The target is a DNA/RNA-binding protein Alba-like domain-containing protein.

Target sequence: MAYATAVMMHFQSGAKVLTVKARGRSISTAVDVVEVVRRRFFAGKLAIREISIGTQVLGEGSDIRNVSTIEIKVEKTG

Starting nanobody, numbered sequentially: QVQLVESGGGLVQAGGSLRLSCAASERTSSFGYLGWFRQAPGKEREFVAAIDSFDGKTDYADSVKGRFTISRDNNKNTISLQMNSLKPEDTAVYYCAAPDIYVSGLSASSVDHWGQGTQVTVSS

Here is the predicted structure of the unmutated complex.
């Protein structure tokens, strides 16, 4: 809810496009936040313009790990 | 559990410089953005600077642009804030911040992990 409130307040203060980024296990939370804002606060007036997924390599040497990433661009249309 | 430890605060004359550091005790898959907030007495925490772990892009509050530089050491879980041309108005407790999700225009309400804070005092 805190993230959804922050997104809503940014749009209400005049932002037209916001980017939500997350990696790893936070990806599900990022999707939930975008969907809560889109469905419950801006029904029909918020468009998902871009969803980019990727991989970030973390660590070094024998501790290298791949972590999934997401970037979601949302735009206020109304 | 992410633990954030700030260092480098202190007393400095106006016009002087300080370099703050923040070390994260562990890297987690949720760790996507690191930044600095500050809180002056009687005021709310305000955004200072942030660096995006995905693309390295930086963001600064208008009050510090051109004077402060945030950087990330890719070989360590450490970020730094180089503070130049310090003013008495920069006096505050500086907090390292690690939100689980980055939202454009990061706000204090979106931060899940805070450090203990380090005092910066700028005397005239």
């Amino acid at each position: 809810m805190a993230y959804a409130t922050a997104v809503m307040m940014h749009f209400q203060s005049g932002a037209k496009v916001l980017t939500v980024k997350a990696r790893g296990r936070s990806i599900s939370t990022a999707v939930d936040v975008v969907e809560v804002v889109r469905r419950r606060f801006f029904a029909g007036k918020l468009a998902i313009r871009e969803i980019s997924i990727g991989t970030q390599v973390l660590g070094e040497g024998s501790d290298i790990r791949n972590v999934s990433t997401i970037e979601i661009k949302v735009e206020k249309t109304g | 559990q992410v633990q954030l430890v700030e260092s480098g605060g202190g007393l400095v004359q106006a016009g002087g410089s300080l370099r703050l550091s923040c070390a994260a005790s562990e890297r987690t898959s949720s760790f996507g953005y690191l930044g600095w907030f500050r809180q002056a007495p009687g005021k709310e925490r305000e955004f200072v600077a942030a660096i995006d772990s995905f693309d390295g892009k930086t963001d600064y509050a208008d009050s510090v642009k051109g004077r402060f530089t945030i950087s990330r050491d890719n070989n360590k879980n450490t970020i730094s804030l180089q503070m130049n041309s310090l003013k008495p108005e920069d006096t505050a407790v500086y907090y390292c911040a690690a939100p689980d999700i980055y939202v454009s225009g990061l706000s204090a309400s979106s931060v899940d992990h805070w450090g203990q804070g380090t005092q910066v005092t700028v005397s005239s």

All structures here are computed, and calculation rather than experiment decides whether a swap strengthens, weakens or maintains binding.

## Mutant 1

In CDR1, F31 hydrogen-bonds through its backbone to target R23, which G32 only grazes. What does F31L+G32K do?

Predicted binding is reduced, and no reliable pose emerges. Lysine may be unwelcome near the positive R23, though losing the aromatic ring could also matter.

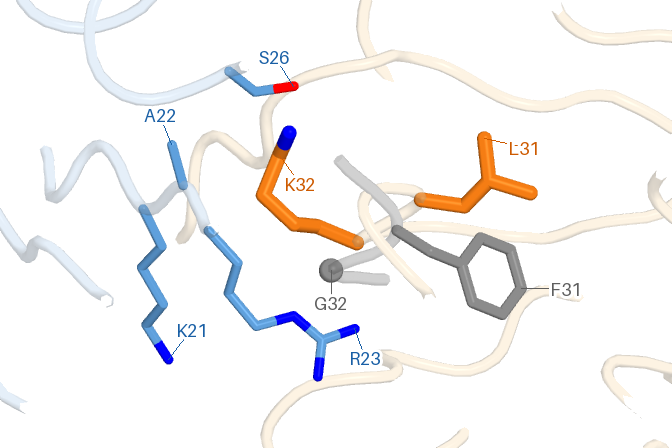
F31L+G32K beside target K21, R23 and S26, with old side chains gray, new ones orange and target residues blue. These views use one predicted model apiece and draw its polar contacts as dashes; the text goes by what most predictions agree on, which may be fewer bonds.

## Mutant 2

S53 in CDR2 makes a backbone hydrogen bond to target Q56. In CDR3, Y102 pairs backbones with target K21, and D112 hydrogen-bonds to target Y3. How does S53E+Y102E+D112F compare?

It scores far below the baseline, still the starting design. The model cannot place it with confidence. Phenylalanine cannot reproduce the side-chain hydrogen bonding of D112, but either glutamate may share the blame.

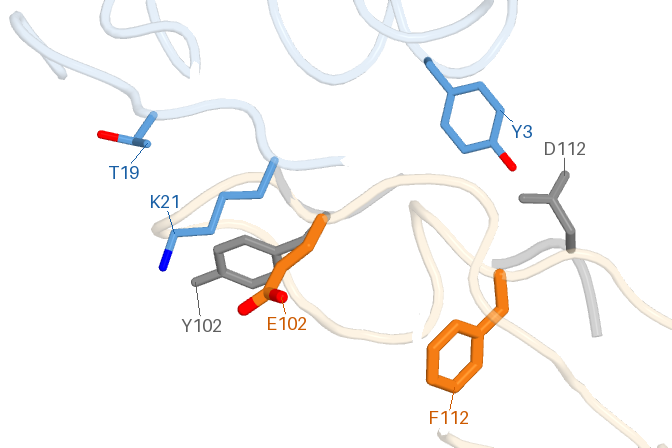
Y102E+D112F with target Y3, T19 and K21.

## Mutant 3

R27 in CDR1 lies near the like-charged target R65. In CDR3, P99 brushes target Y3, while I101 packs against target Y3, A22, T29 and A30. What follows from R27T+P99L+I101R?

A much weaker binder is expected, with no dependable pose. Pushing a long, charged arginine into the largely nonpolar site of I101 is a plausible cause.

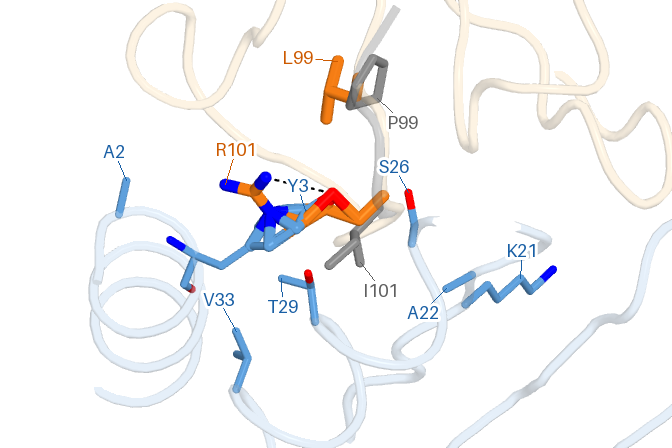
I101R+P99L with target Y3, A22, T29 and V33.

## Mutant 4

S104 in CDR3 hydrogen-bonds to target T19 and H10 and rests on target L18. The backbone of G105 also bonds to H10. How does S104L+G105Q fare?

It is inferior by the score, and its placement is uncertain. Leucine lacks the hydroxyl that reaches the T19 backbone and may crowd this turn.

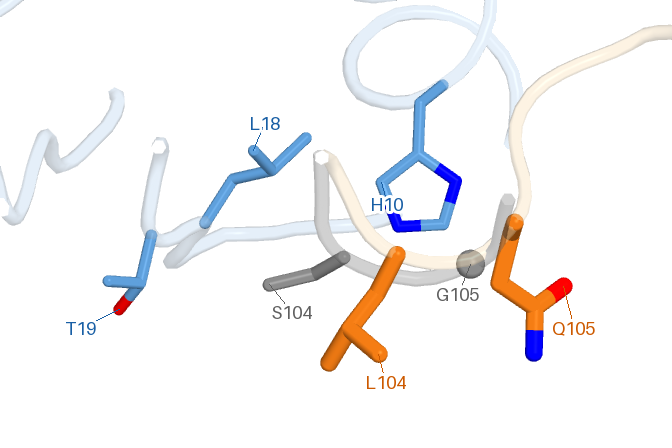
S104L+G105Q with target H10, L18 and T19.

## Mutant 5

D55 in CDR2 forms a salt bridge with target K21, I101 fills its nonpolar site, and G105 bonds to target H10. What is the effect of D55G+I101T+G105D?

Predicted binding is sharply reduced, leaving no trustworthy pose. Removing a salt bridge while making position 101 smaller and more polar probably weakens two anchors at once.

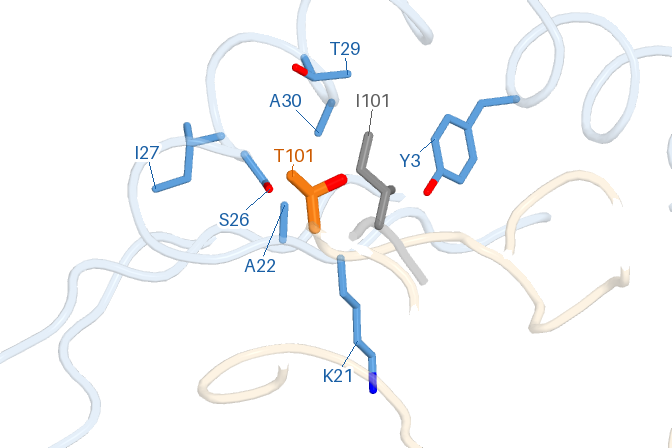
I101T, laid onto the baseline's pose, with target Y3, A22, T29 and A30.

## Mutant 6

S29 in CDR1 scarcely reaches target R23, while the backbones of S53 and G105 bond to target Q56 and H10, respectively. Where does S29N+S53V+G105I land?

It scores about level with the baseline and is not kept. N29 packs on target L58 and V67 and hydrogen-bonds to target R65. I105 keeps its bond to H10 and packs against it, and binder R27 gains a salt bridge with target D63. V53 has no lasting contact, so gains and losses may cancel.

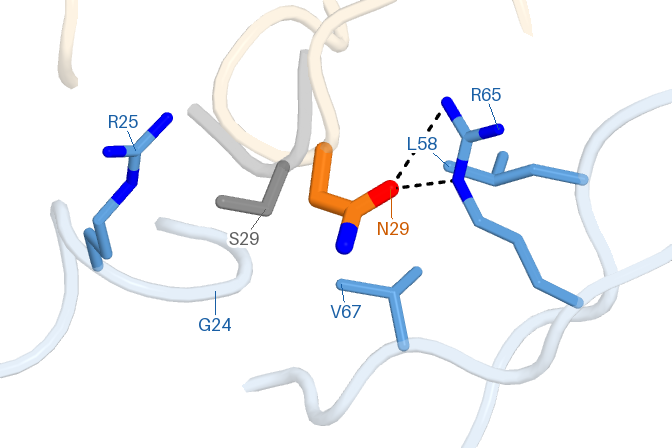
S29N with target L58, R65 and V67.

## Mutant 7

F54 in CDR2 lies across target K21, A22, R23, Q56 and T69, and Y102 also leans on K21. What happens with F54M+Y102H?

Predicted binding is essentially unchanged, so the baseline stays. M54 covers the same patch except Q56, and H102 keeps the backbone pairing with K21, although binder S104 loses its bonds to target T19. Flexible, nonpolar methionine seems a fair substitute for the ring.

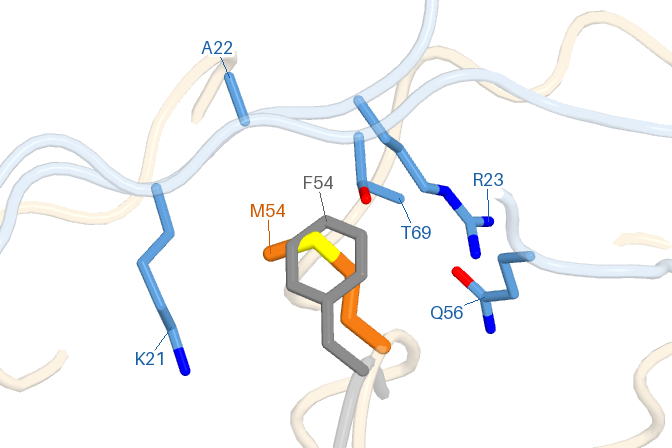
F54M with target K21, A22, R23, Q56 and T69.

## Mutant 8

Within CDR3, I101 and S110 both touch target Y3, and S104 bonds to target T19 and H10. How does I101V+S104L+S110D perform?

It is far inferior by the score and finds no convincing pose. Valine may underfill the site at 101, but S104L has already appeared in a weaker mutant, so the cause is unresolved.

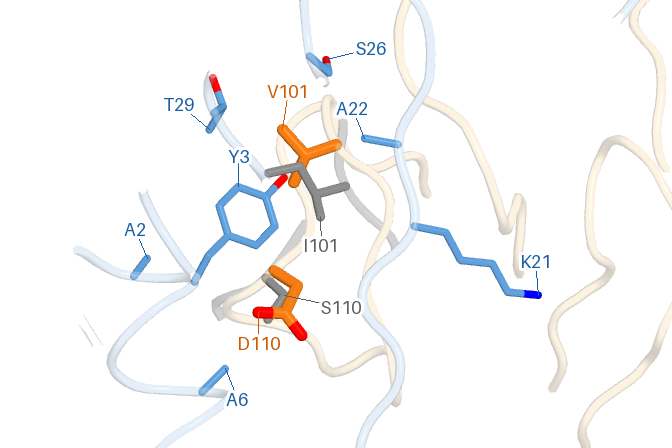
I101V+S110D, laid onto the baseline's pose, with target Y3, A6, A22 and T29.

## Mutant 9

Y102 packs on target K21 and pairs with its backbone, while S107 in CDR3 only skims target A6. What does Y102S+S107V bring?

Predicted binding is improved, and this becomes the baseline. S102 keeps both contacts with K21, suggesting that the ring is dispensable, while V107 still hardly meets A6. Elsewhere, binder E26 gains a salt bridge with target R25, binder R27 bonds to target D63, and binder S53 trades target Q56 for R23. The gain may reflect this resettling, and neither swap can claim it alone.

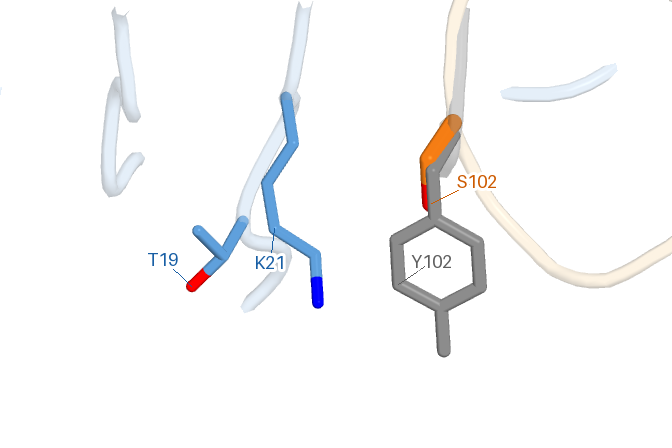
Y102S with target T19 and K21.

## Mutant 10

In this baseline, P99 near the start of CDR3 packs on target Y3. What does P99S do?

The mutant scores above the baseline and replaces it. S99 still packs on Y3, and binder V107 now reaches target M9, although binder V103 leaves target V7 and binder S110 loses its bond to Y3. This lone swap earns the credit. Perhaps a small residue without proline's rigid ring lets the loop settle.

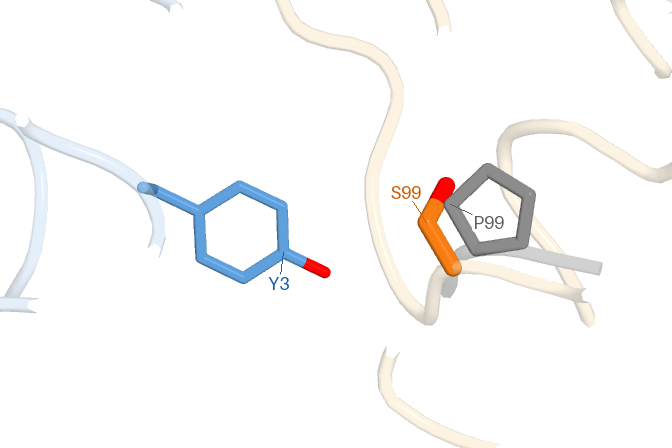
P99S with target Y3.

## Mutant 11

F54 covers target K21, A22 and R23, and S102 pairs with the K21 backbone. How does F54P+S102R compare?

It is expected to be a far weaker binder. P54 shifts to target Q56 and L58, and R102 keeps the backbone pairing but puts a positive charge beside K21. Binder E26 also loses its salt bridge to target R25. Repulsion and the uncovered patch probably both hurt.

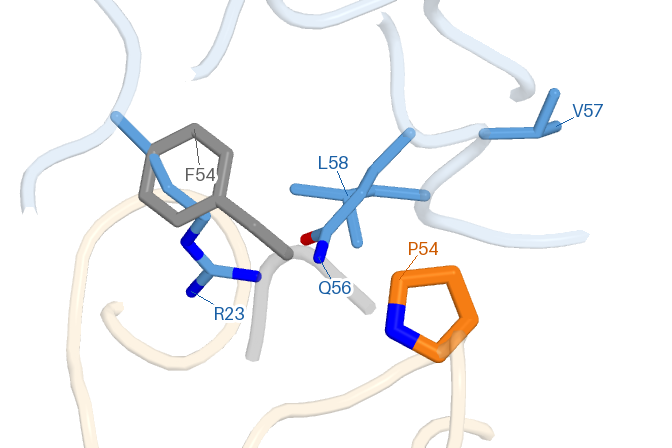
F54P, with the old binder laid onto the new pose, near target R23, Q56 and L58.

## Mutant 12

I101 now nestles among target Y3, A22, S26, T29, A30 and V33, with V103 also against Y3. What comes of I101A+V103S?

The mutant scores far below the baseline, without a credible pose. Trimming both side chains likely strips away much of the interface's hydrophobic core.

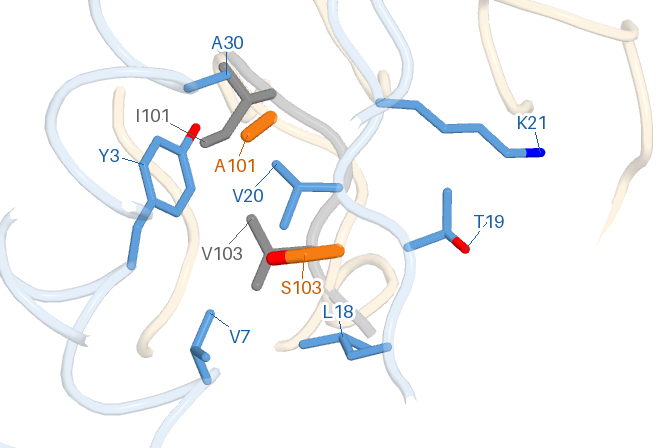
I101A+V103S with target Y3, V7, V20 and A30.

## Mutant 13

D52 in CDR2 forms a salt bridge with target K21, F54 packs on target K21 to R23, and V103 touches target Y3. What about D52G+F54W+V103I?

Predicted binding is greatly reduced. G52 makes no stable contact, W54 covers the same patch as before, and I103 adds target V7, L18 and V20. The lost salt bridge is the leading suspect, though tryptophan's bulk or isoleucine's shape could contribute.

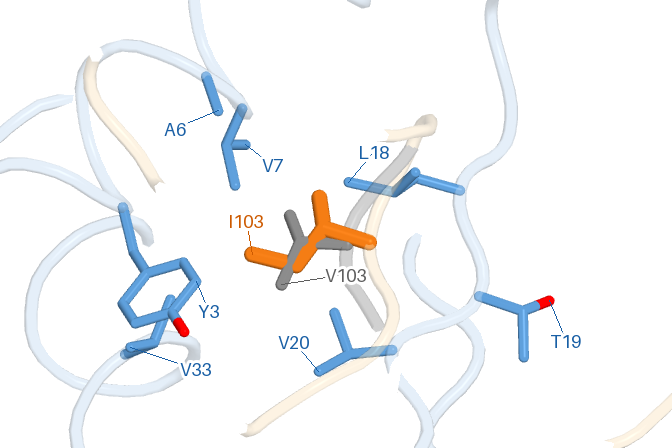
V103I with target Y3, V7, L18 and V20.

## Mutant 14

D52 pairs with target K21, V107 rests on target A6 and M9, and S110 on target Y3. How does D52E+V107A+S110E fare?

Predicted binding holds roughly steady, and the swaps are not carried forward. E52 preserves the salt bridge, suggesting that charge matters more than length there. A107 loses contact, perhaps offset by E110, which packs on Y3 and A6 and makes a backbone bond to Y3.

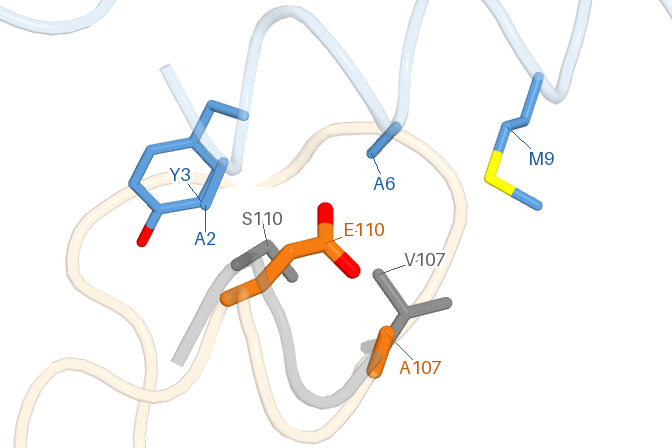
S110E+V107A with target Y3, A6 and M9.

## Mutant 15

F31 now only grazes target R23, while the backbone of D100 in CDR3 bonds to target Y3 and S26. What does F31E+D100I do?

It is markedly inferior by the score. E31 stays peripheral, and I100 packs on S26 with neither hydrogen bond. Binder S99 and V103 also lose their packing on Y3. Aspartate may help hold the loop in shape, though F31 could have a structural role too.

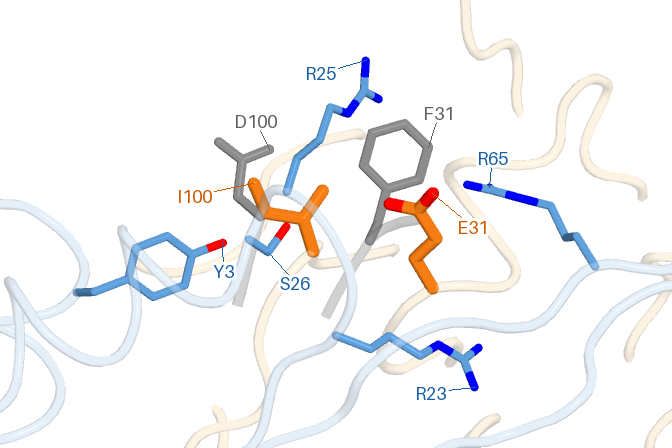
D100I+F31E with target Y3, R23, R25 and S26.

## Mutant 16

F54 lies over target K21, A22 and R23, and S99 sits against target Y3. What is the outcome of F54D+S99F?

The mutant scores well below the baseline, and no pose is reliable. Despite the positive neighbors, position 54 appears to need nonpolar surface that aspartate lacks. Phenylalanine may also overfill position 99, as leucine may have done earlier.

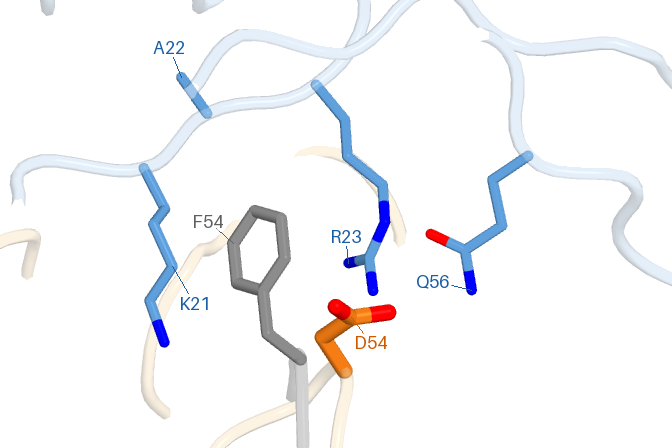
F54D, laid onto the baseline's pose, with target K21, A22, R23 and Q56.

## Mutant 17

S53 hydrogen-bonds to target R23, V103 packs on target Y3, and G105 currently has no persistent contact. Where does S53T+V103L+G105S land?

It is superior by the score and becomes the baseline. T53 retains the bonds to R23, L103 reaches target V7 and V20, and S105 stays clear of the target. Binder F31 regains its backbone bond to R23, and binder S99 now hydrogen-bonds to Y3. Leucine's fit between two valines is a plausible reason, but the three swaps are not separated.

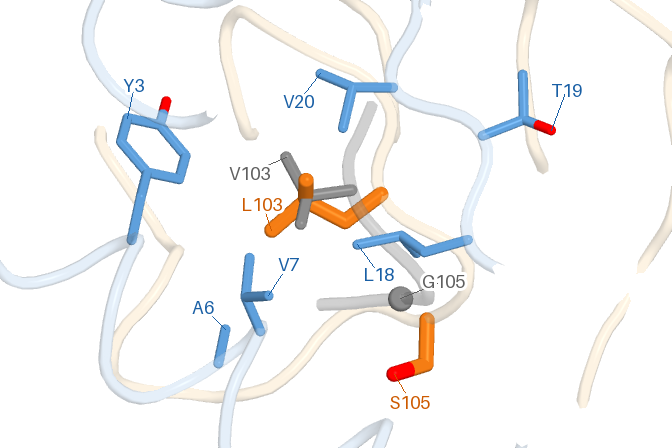
V103L+G105S with target Y3, V7, L18 and V20.

## Mutant 18

The backbone of D100 bonds to target Y3, and I101 packs on target Y3, A22, T29 and A30. How does D100K+I101L compare?

A weaker binder is expected, so the baseline stands. K100 keeps the backbone bond, and L101 keeps the packing while adding target S26 and a backbone bond to Y3. However, binder E26 loses target R25, and binder S109 loses target T5. Contacts at the swapped positions do not explain the drop, though the charge reversal may be unfavorable near the target's arginines.

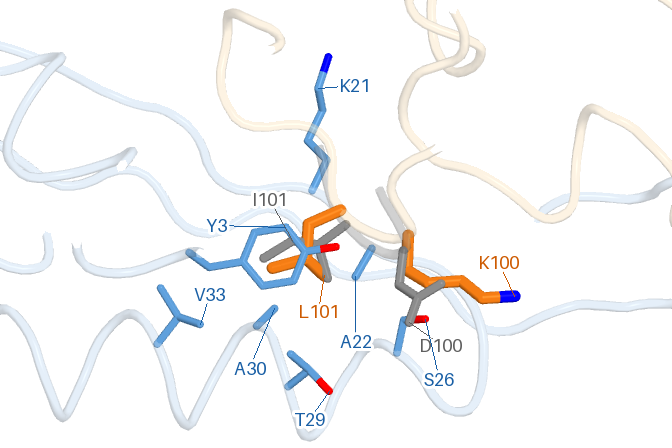
I101L+D100K with target Y3, A22, S26, T29 and A30.

## What the predictions favor

The best design is mutant 17, carrying S53T+P99S+Y102S+V103L+G105S+S107V. It scores far above the start, with a confidently modelled interface.

Final sequence: QVQLVESGGGLVQAGGSLRLSCAASERTSSFGYLGWFRQAPGKEREFVAAIDTFDGKTDYADSVKGRFTISRDNNKNTISLQMNSLKPEDTAVYYCAASDISLSSLVASSVDHWGQGTQVTVSS

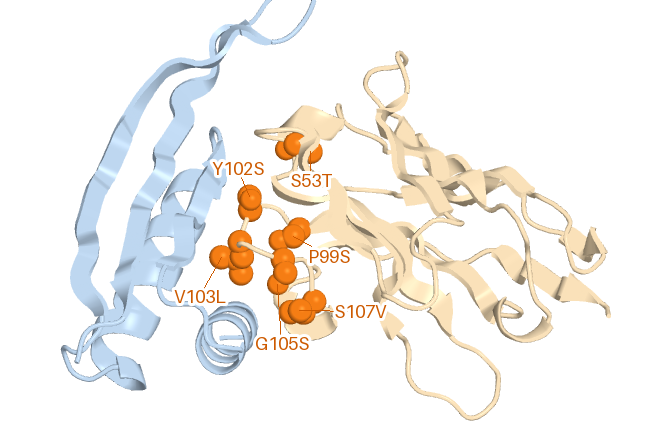
The whole final complex, with the target pale blue, the binder pale orange and side chains that differ from the start as orange spheres.

The predictions favor a hydrophobic CDR3 core, with isoleucine at 101 against target Y3, A22, T29 and A30, and leucine at 103 against target V7 and V20. Around it they favor a small serine at 99, aspartate at 100 and 112 near target Y3, and serine at 104 beside target H10. Position 102 pairs backbones with target K21, and serine suffices there.

In CDR2, they favor acids at 52 and 55 for target K21, threonine or serine at 53 for target R23, and phenylalanine or methionine at 54. At the rim, binder E26 pairs with target R25, and binder R27 and K76 with target D63. Positions 105 and 107 appear more forgiving.

The changes to avoid are shrinking or charging the hydrophobic core, adding bulk at 99 or 104, putting a charge at 54 or 102, and removing the acids. Most of these were tried alongside other swaps, so their individual costs to predicted binding remain inferences.